The starting design is an antibody Fv against the type IV secretion system putative lipoprotein VirB7 from Sphingobacteriaceae. All the structures and outcomes here are model predictions, and none comes from experiment.

Target sequence: MKKIVVLALFVAAVSGCSSMKNAEKTGTLTASGTIEKLGMTTFQYGTHLLKADNKTYALKSETINLDTYVDKKVTIKGKKVAGYPVDGGPELVDVTSVKL

Starting design: VH: EVQLVESGGGLVQPGGSLRLSCAASGYTISDRPTHWVRQAPGKGLEWIGGIDAAEGDTIFSPKFKGRFTISADTSKNTAYLQMNSLRAEDTAVYYCARDLFLFALDYWGQGTLVTVSS VL: DIQMTQSPSSLSASVGDRVTITCRASSSVNELLVHWYQQKPGKAPKLLIYSGSNLASGVPSRFSGSRSGTDFTLTISSLQPEDFATYYCQQSYGPPTFGQGTKVEIK

Predicted complex (target, then binder):
């Protein structure tokens, strides 16, 4: 069952650095790997994968077109989505920046 | 206990329409996507489409281009498959199934038979 | 447009045998998107293995899944009489597709 945890903070929709300083339970993530497409959305698990050396993450973003990075090795930054992983599945990351 | 029950199957003439129901219990259908899969007699499994009942979003196999639609009524905890312009090759057992994640279909109904014959 | 080709299409084996079923994807697919089902005659499919190698709830540990390149493998380490069934692999990159099935018969 997916759960959405709403932070009690007023979060600005910008670069994000300062908005996370007071949020203790939200996971900020930086990871490197190759972006792959999920192909067809499963509604609740984002649109793409990041295949890192020892882990795969599911990815979503309303601000970044992840399609432009498919098959490229990147470093992503984002926020872990609460309620993930679903049993046996990957963590889900809401991506806020991508760097080649 | 999670359970899915399909209903609405039966005999229908070519060109006809039929609405199948998928009644869920033991969970709320808006919490997980619901998919429809069919199996022609003696054949394998074929995915038709799915719905996220929370948002009303649907996805479909390109094969069923506009002939089939999927909907849900969250107040009845039920998903629906509307089939139009039916053909003999649509004869199959129709299953609904719950999507655990990434199309891993962890609970299936018993299936309902649709026979398209003149 | 990923096709899953299962082999063999059928097999007969004795109780206690190790059984291996292979599903080959027509192009690379992430193992997170590959699942296995068991279907007994007259019944709905049952999720057996999800995301390549994870056992679904209630599935006995004699079942396992693995991947090598584009080959996905379902193994039954010691076949039991209740394992008589047809087995399907499924991929979910793009439109989900199933393999054509492997019928396992107990001698």
């Amino acid at each position: 069952m997916k759960k959405i945890v709403v932070l009690a903070l007023f979060v600005a929709a910008v670069s994000g650095c300062s908005s996370m300083k007071n949020a203790e339970k939200t996971g900020t993530l930086t990871a490197s790997g190759t972006i792959e497409k999920l192909g067809m959305t499963t509604f609740q698990y984002g649109t793409h994968l990041l295949k890192a050396d020892n882990k795969t993450y599911a990815l979503k973003s309303e601000t970044i077109n992840l399609d432009t990075y498919v098959d490229k090795k990147v470093t992503i930054k984002g926020k872990k989505v609460a309620g993930y992983p679903v049993d046996g599945g990957p963590e889900l990351v809401d991506v806020t920046s991508v760097k080649l | 206990e999670v359970q899915l029950v399909e209903s609405g199957g039966g005999l229908v003439q070519p060109g006809g329409s039929l609405r199948l129901s998928c009644a869920a219990s033991g969970y709320t259908i808006s919490d997980r996507p619901t998919h429809w899969v069919r199996q022609a007699p003696g054949k394998g499994l074929e995915w038709i489409g799915g719905i996220d009942a929370a948002e009303g979003d649907t996805i479909f196999s390109p094969k069923f281009k506009g002939r089939f639609t999927i909907s849900a009524d969250t107040s009845k905890n039920t998903a629906y498959l509307q089939m139009n312009s039916l053909r003999a090759e649509d004869t199959a057992v129709y299953y609904c199934a719950r999507d655990l994640f990434l199309f891993a279909l962890d609970y299936w109904g018993q299936g309902t038979l649709v026979t398209v014959s003149s | 447009d990923i096709q899953m080709t299962q082999s063999p299409s059928s097999l007969s084996a004795s109780v206690g045998d190790r059984v291996t079923i292979t599903c080959r994807a027509s192009s690379s697919v992430n193992e997170l998107l590959v699942h296995w089902y068991q279907q007994k005659p007259g019944k709905a499919p049952k999720l057996l293995i999800y995301s390549g190698s994870n056992l679904a709830s209630g599935v006995p540990s004699r079942f396992s899944g693995s991947r090598s390149g584009t080959d996905f493998t379902l193994t039954i380490s010691s076949l039991q009489p209740e394992d008589f069934a047809t087995y399907y692999c499924q991929q979910s990159y793009g439109p989900p597709t199933f393999g054509q099935g492997t019928k396992v018969e107990i001698k």

Numbering is sequential along each chain; antibody residues carry VH or VL, and all others are the target's. The Fv straddles the target loop from Leu38 to Tyr45. CDR-H1 and CDR-H2 meet Phe43 and Gln44, while CDR-H3 reaches across to a second loop, Val86 to Pro90. CDR-L3 follows Lys37 to Met40, and CDR-L1 rests on the strands around Leu49.

## Step 1: VH 52 and 102, VL 93

The changes are VH Asp52Tyr, VH Leu102Phe and VL Tyr93Phe. The old residues touch, respectively, Phe43; Leu38, Thr42 and Tyr45; and Lys37 through Gly39. The variant outperforms the start in silico, and all three changes carry forward. VH Tyr52 adds Gln44, VH Phe102 adds Pro90, and VL Phe93 gains a backbone-to-backbone hydrogen bond with Met40, though some contacts with the second loop go. Aromatic rings plausibly suit this largely nonpolar surface, but the credit cannot be divided.

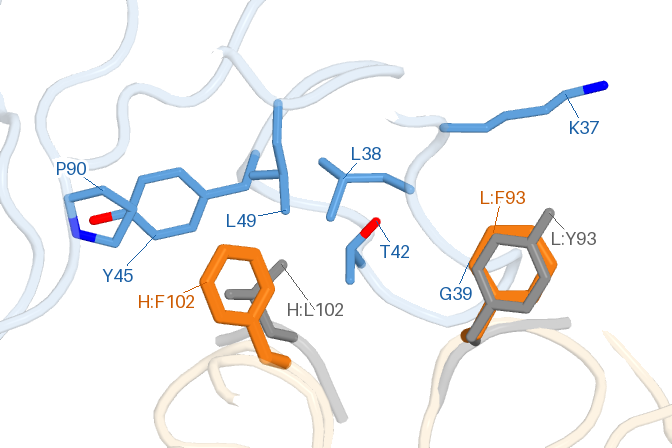
VH Leu102Phe and VL Tyr93Phe near Leu38, Tyr45 and Pro90, with old side chains gray, new ones orange and target residues blue. The close-ups each come from a single predicted structure, whose polar contacts are dashed; some don't hold up in repeat predictions, and the text doesn't count them.

## Step 2: VH 102, VL 92 and 93

VH Phe102Tyr and VL Phe93Tyr add hydroxyls to the rings beside Leu38, and VL Ser92Thr replaces a residue grazing Thr41. The result is level with the best design so far, which stays. VH Tyr102 hydrogen-bonds to the Tyr45 backbone, VL Tyr93 loses Lys37, and VL Thr92 only brushes Leu38. The new bond may merely repay the cost of burying a hydroxyl.

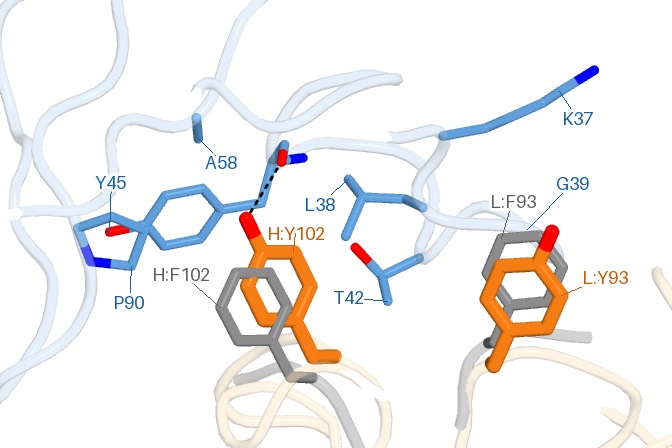
VH Phe102Tyr and VL Phe93Tyr with Lys37, Leu38, Tyr45 and Pro90.

## Step 3: VH 31

VH Asp31Ser alters a residue that by now only skims Gln44. Performance is essentially unchanged, and the change is not kept. Serine is equally peripheral, so the charge seems to matter little.

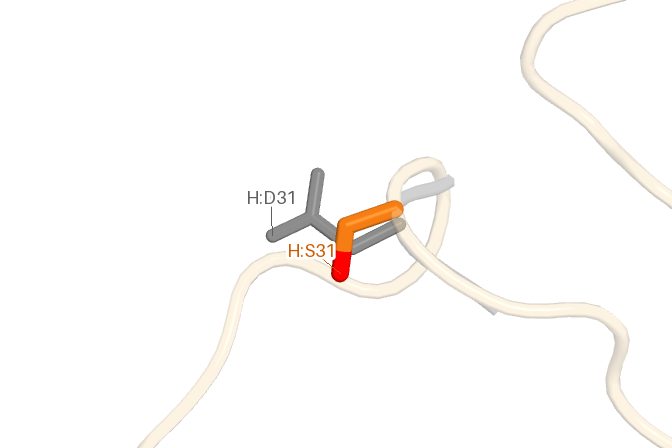
VH Asp31Ser, with no target residue near enough to draw.

## Step 4: VH 33 and 99, VL 93

VH Pro33Leu replaces a ring lying against Phe43 and Gln44, VH Asp99Thr a faint Gln44 contact, and VL Phe93Tyr the residue along Lys37 to Met40. This combination underperforms in silico. Neither new VH residue holds a stable contact, VH Ile59 leaves Phe43, and the Met40 hydrogen bond disappears. A poorer fit around Phe43 may be responsible, although no change is isolated.

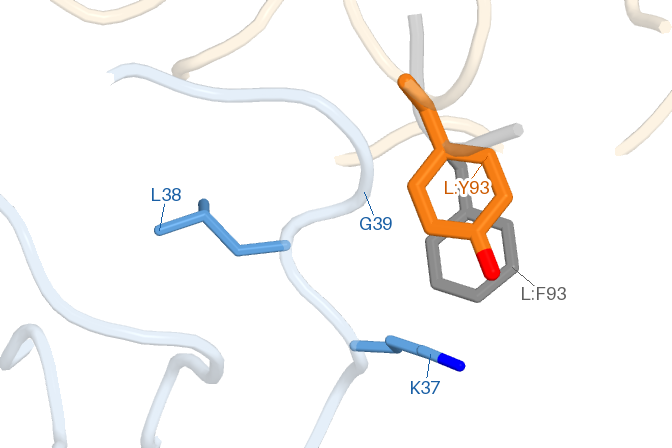
VL Phe93Tyr beside Lys37, Leu38 and Gly39.

## Step 5: VH 52, VL 32 and 93

VH Tyr52Asp removes the ring on Phe43 and Gln44, VL Leu32Asp replaces the leucine on Leu49 and Thr56, and VL Phe93Tyr returns beside Leu38. The variant underperforms heavily in silico and cannot be placed reliably on the target. Two changes restore starting residues, so suspicion falls on VL Asp32, which would put a carboxylate against a hydrophobic patch.

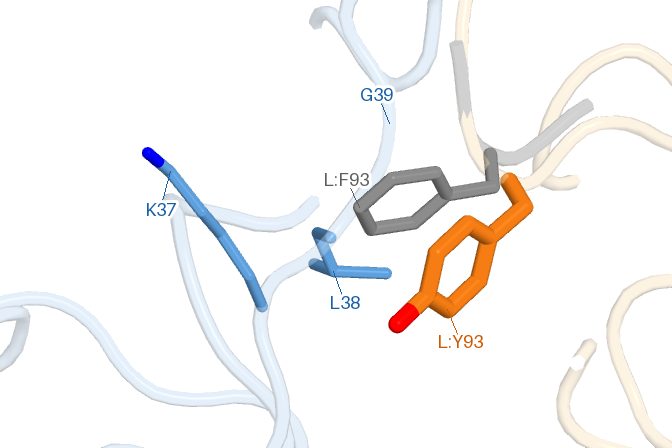
VL Phe93Tyr near Lys37, Leu38 and Gly39, with the variant overlaid on the earlier design's pose.

## Step 6: VL 96

VL Pro96Leu changes a proline that only grazes Thr41. It ties with the best design so far and is set aside. Leucine makes no lasting contact, but there is apparently little to lose in this pose.

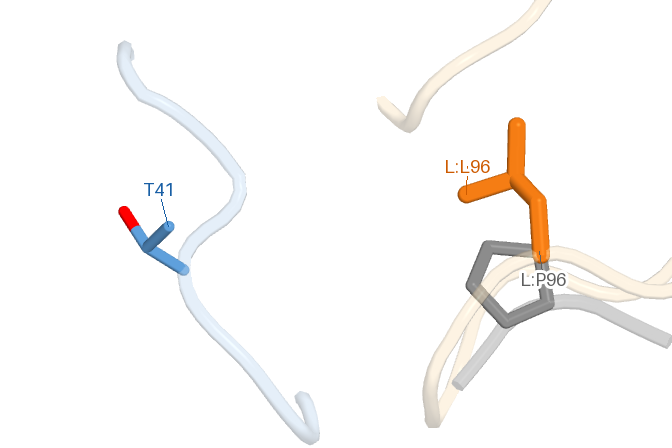
VL Pro96Leu next to Thr41.

## Step 7: VH 103

VH Phe103Trp enlarges the ring now resting on Thr41. The design performs about as before, so phenylalanine stays. Tryptophan reaches Met40 and Phe43 as well as Thr41; there is evidently room, though the added contacts bring no clear benefit.

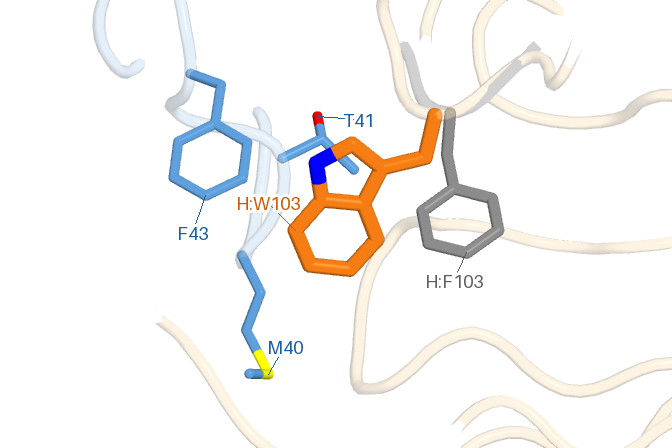
VH Phe103Trp with Met40, Thr41 and Phe43.

## Step 8: VH 102

VH Phe102Lys replaces the ring nestled among Leu38, Thr42, Tyr45 and Pro90. It underperforms by a wide margin in silico, and no trustworthy pose emerges. Leucine, phenylalanine and tyrosine all fit here, so the likely problem is burying a charge with no acidic partner.

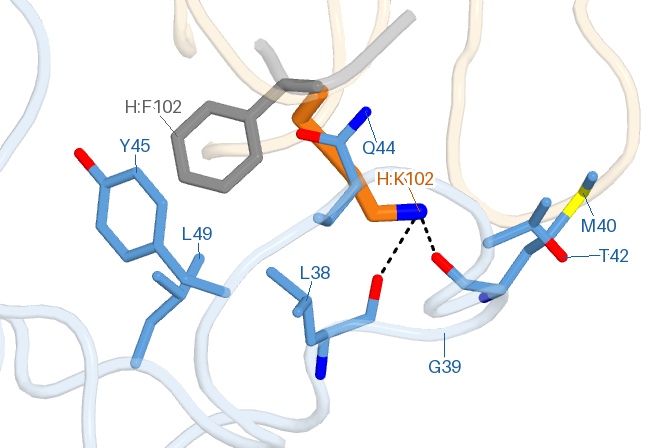
VH Phe102Lys among Leu38, Thr42, Tyr45 and neighboring target residues.

## Step 9: VL 30

VL Asn30Tyr changes a residue that hydrogen-bonds to Glu36 and touches Leu49. In silico, it underperforms the best design so far. Tyrosine lies against Leu49 and Lys51 but gives up Glu36. VL Leu32 also loses Thr56, VL Leu33 loses Leu38, and VL Phe93 loses its Met40 bond, suggesting that the bulky ring unsettles the VL side.

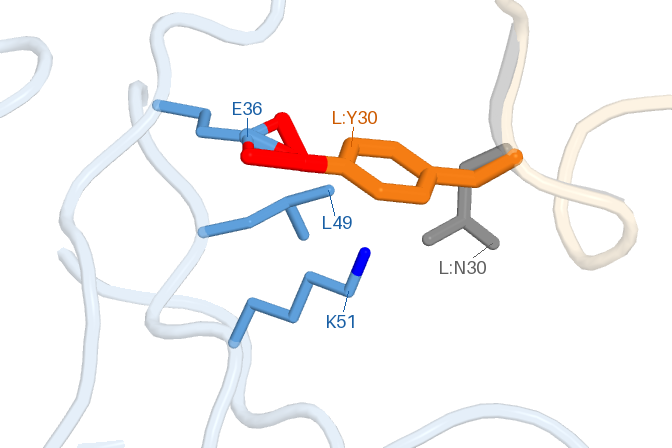
VL Asn30Tyr with Glu36, Leu49 and Lys51, the old binder overlaid on the new pose.

## Step 10: VH 102, VL 94 and 95

VH Phe102Tyr revisits the Leu38 and Tyr45 pocket. VL Gly94Glu replaces a glycine skimming Met40 and Thr41, and VL Pro95Lys a proline lying on Met40. The outcome is a draw, and nothing carries forward. The pose shifts, VH Tyr102 again bonds to the Tyr45 backbone, VL Glu94 barely reaches the target, and VL Lys95 has no settled contact. These charges are probably tolerated because they can stay in solvent.

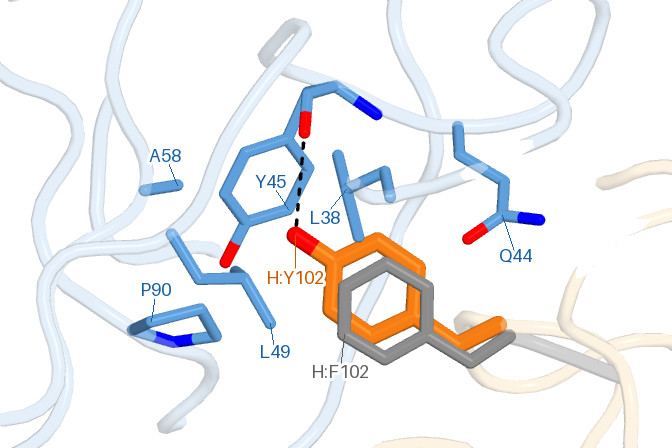
VH Phe102Tyr near Leu38, Gln44, Tyr45 and Pro90, the old binder overlaid on the new pose.

## Step 11: VH 52 and 102, VL 32

VH Tyr52Asp, VH Phe102Tyr and VL Leu32Asp alter the contacts with Phe43, the Tyr45 pocket and Leu49, respectively. Together they underperform severely in silico, leaving no dependable pose. VH Tyr102 is tolerated elsewhere, so the two aspartates shared with step 5 are the likely cause, though their effects remain unseparated.

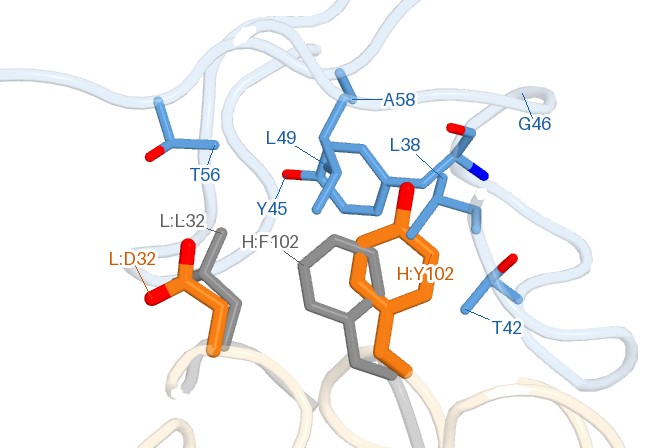
VH Phe102Tyr and VL Leu32Asp near Leu38, Tyr45, Leu49 and Thr56, with the variant overlaid on the earlier design's pose.

## Step 12: VH 51

VH Ile51Trp enlarges a residue in marginal contact with Phe43. It makes no appreciable difference and is dropped. Tryptophan is just as marginal, so the extra bulk presumably misses the target.

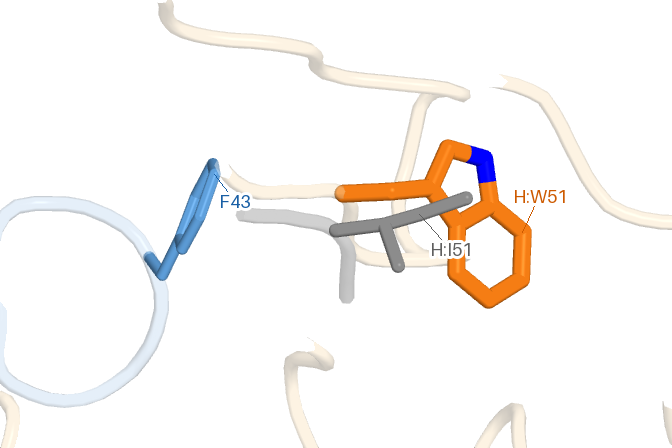
VH Ile51Trp near Phe43.

## Step 13: VH 33, 100 and 101

VH Pro33Leu again replaces the proline on Phe43 and Gln44. VH Leu100Tyr changes the residue on Asp87, and VH Phe101Tyr the ring on Tyr45, Gly88 and Gly89. The set underperforms in silico. Yet VH Tyr100 hydrogen-bonds to Asp87, and VH Tyr101 to the backbone of Asp87 and Gly89. Meanwhile VH Leu33 meets Thr42 instead, and VH Ile59 leaves Phe43 as in step 4. That recurrence suggests the proline matters, without proving it.

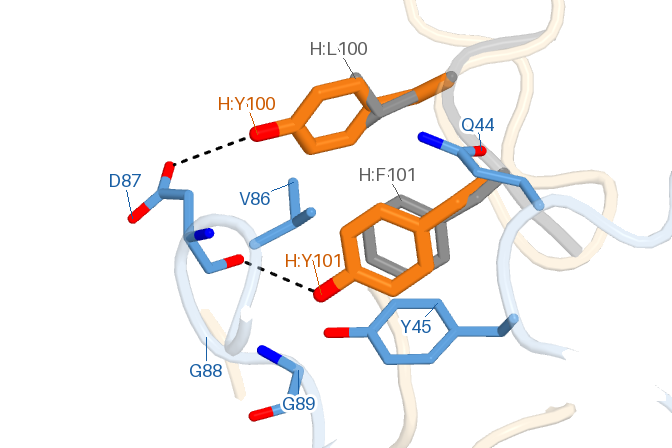
VH Leu100Tyr and VH Phe101Tyr with Tyr45 and Val86 to Gly89, the old binder overlaid on the new pose.

## Step 14: VL 93

VL Phe93Leu shrinks the residue that covers Lys37 through Gly39 and bonds to the Met40 backbone. It outperforms in silico, becoming the best design so far. Leucine keeps only Lys37 and Leu38, and VH Pro33 loses Gln44, but VH His35 now meets Thr41. The contacts do not fully explain the gain; perhaps a smaller side chain lets the target loop settle between VH and VL.

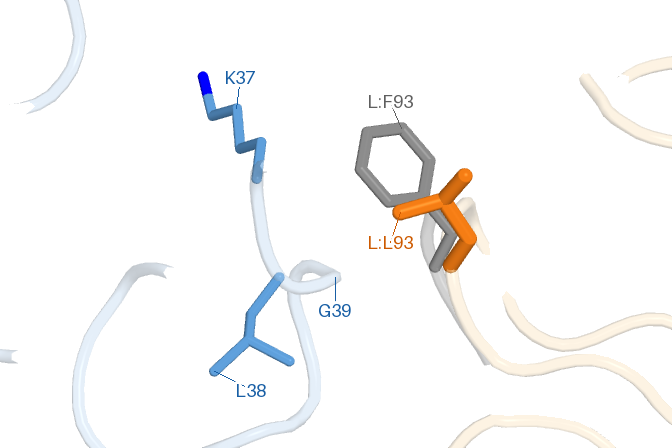
VL Phe93Leu beside Lys37, Leu38 and Gly39.

## Step 15: VL 96

VL Pro96Leu is now made on the VL Leu93 background, where the proline sits against Thr41. It underperforms sharply in silico. Leucine holds no stable contact, and VH His35 and VH Trp47 both lose Thr41. The proline seems to have become part of a snug cradle for Thr41, which would explain the contrast with step 6.

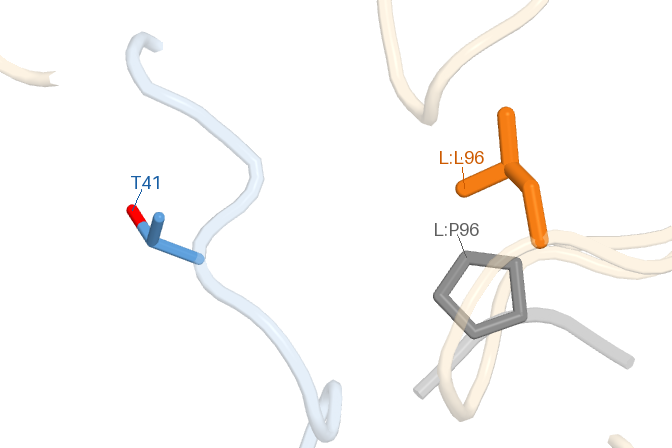
VL Pro96Leu next to Thr41.

## Step 16: VL 33

VL Leu33Glu replaces a leucine packed against Leu38. The variant greatly underperforms in silico, with no credible pose. A carboxylate here would probably shed its water with nothing to compensate.

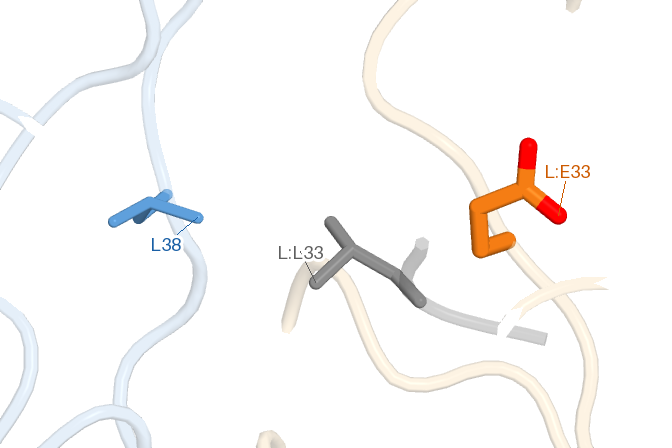
VL Leu33Glu beside Leu38, with the variant overlaid on the earlier design's pose.

## What the target wants

The best design overall comes from step 14 and carries VH Asp52Tyr, VH Leu102Phe and VL Tyr93Leu. It outperforms the start in silico, with moderate confidence in its predicted interface.

Final design: VH: EVQLVESGGGLVQPGGSLRLSCAASGYTISDRPTHWVRQAPGKGLEWIGGIYAAEGDTIFSPKFKGRFTISADTSKNTAYLQMNSLRAEDTAVYYCARDLFFFALDYWGQGTLVTVSS VL: DIQMTQSPSSLSASVGDRVTITCRASSSVNELLVHWYQQKPGKAPKLLIYSGSNLASGVPSRFSGSRSGTDFTLTISSLQPEDFATYYCQQSLGPPTFGQGTKVEIK

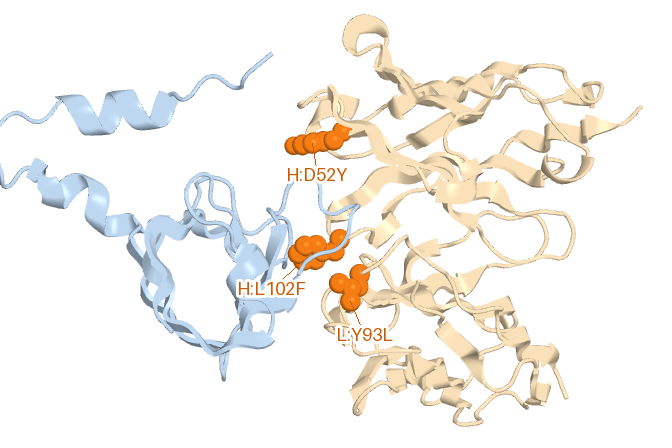
The final complex, with the target pale blue, the binder pale orange and side chains that differ from the start as orange spheres.

The predictions favor a nonpolar core: phenylalanine or tyrosine at VH 102 among Leu38, Tyr45 and Pro90, leucines at VL 33 and VL 93 against Leu38, and probably leucine at VL 32 on Leu49. Phe43 is covered by VH Pro33, Tyr52 and Ile59, while Thr41 sits among VH His35, Trp47, Phe103 and VL Pro96. At the rim, the predictions prefer VL Asn30, bonded to Glu36, over a bulky ring. The final model also pairs VH Arg32 with Asp87 in a salt bridge, which no step tests.

They disfavor charges at VH 102, VL 33 and probably VL 32, and leucine in place of VL Pro96 once Thr41 is enclosed, with a similar but less certain warning for VH Pro33. Extra bulk or hydrogen bonds alone bring no dependable predicted gain.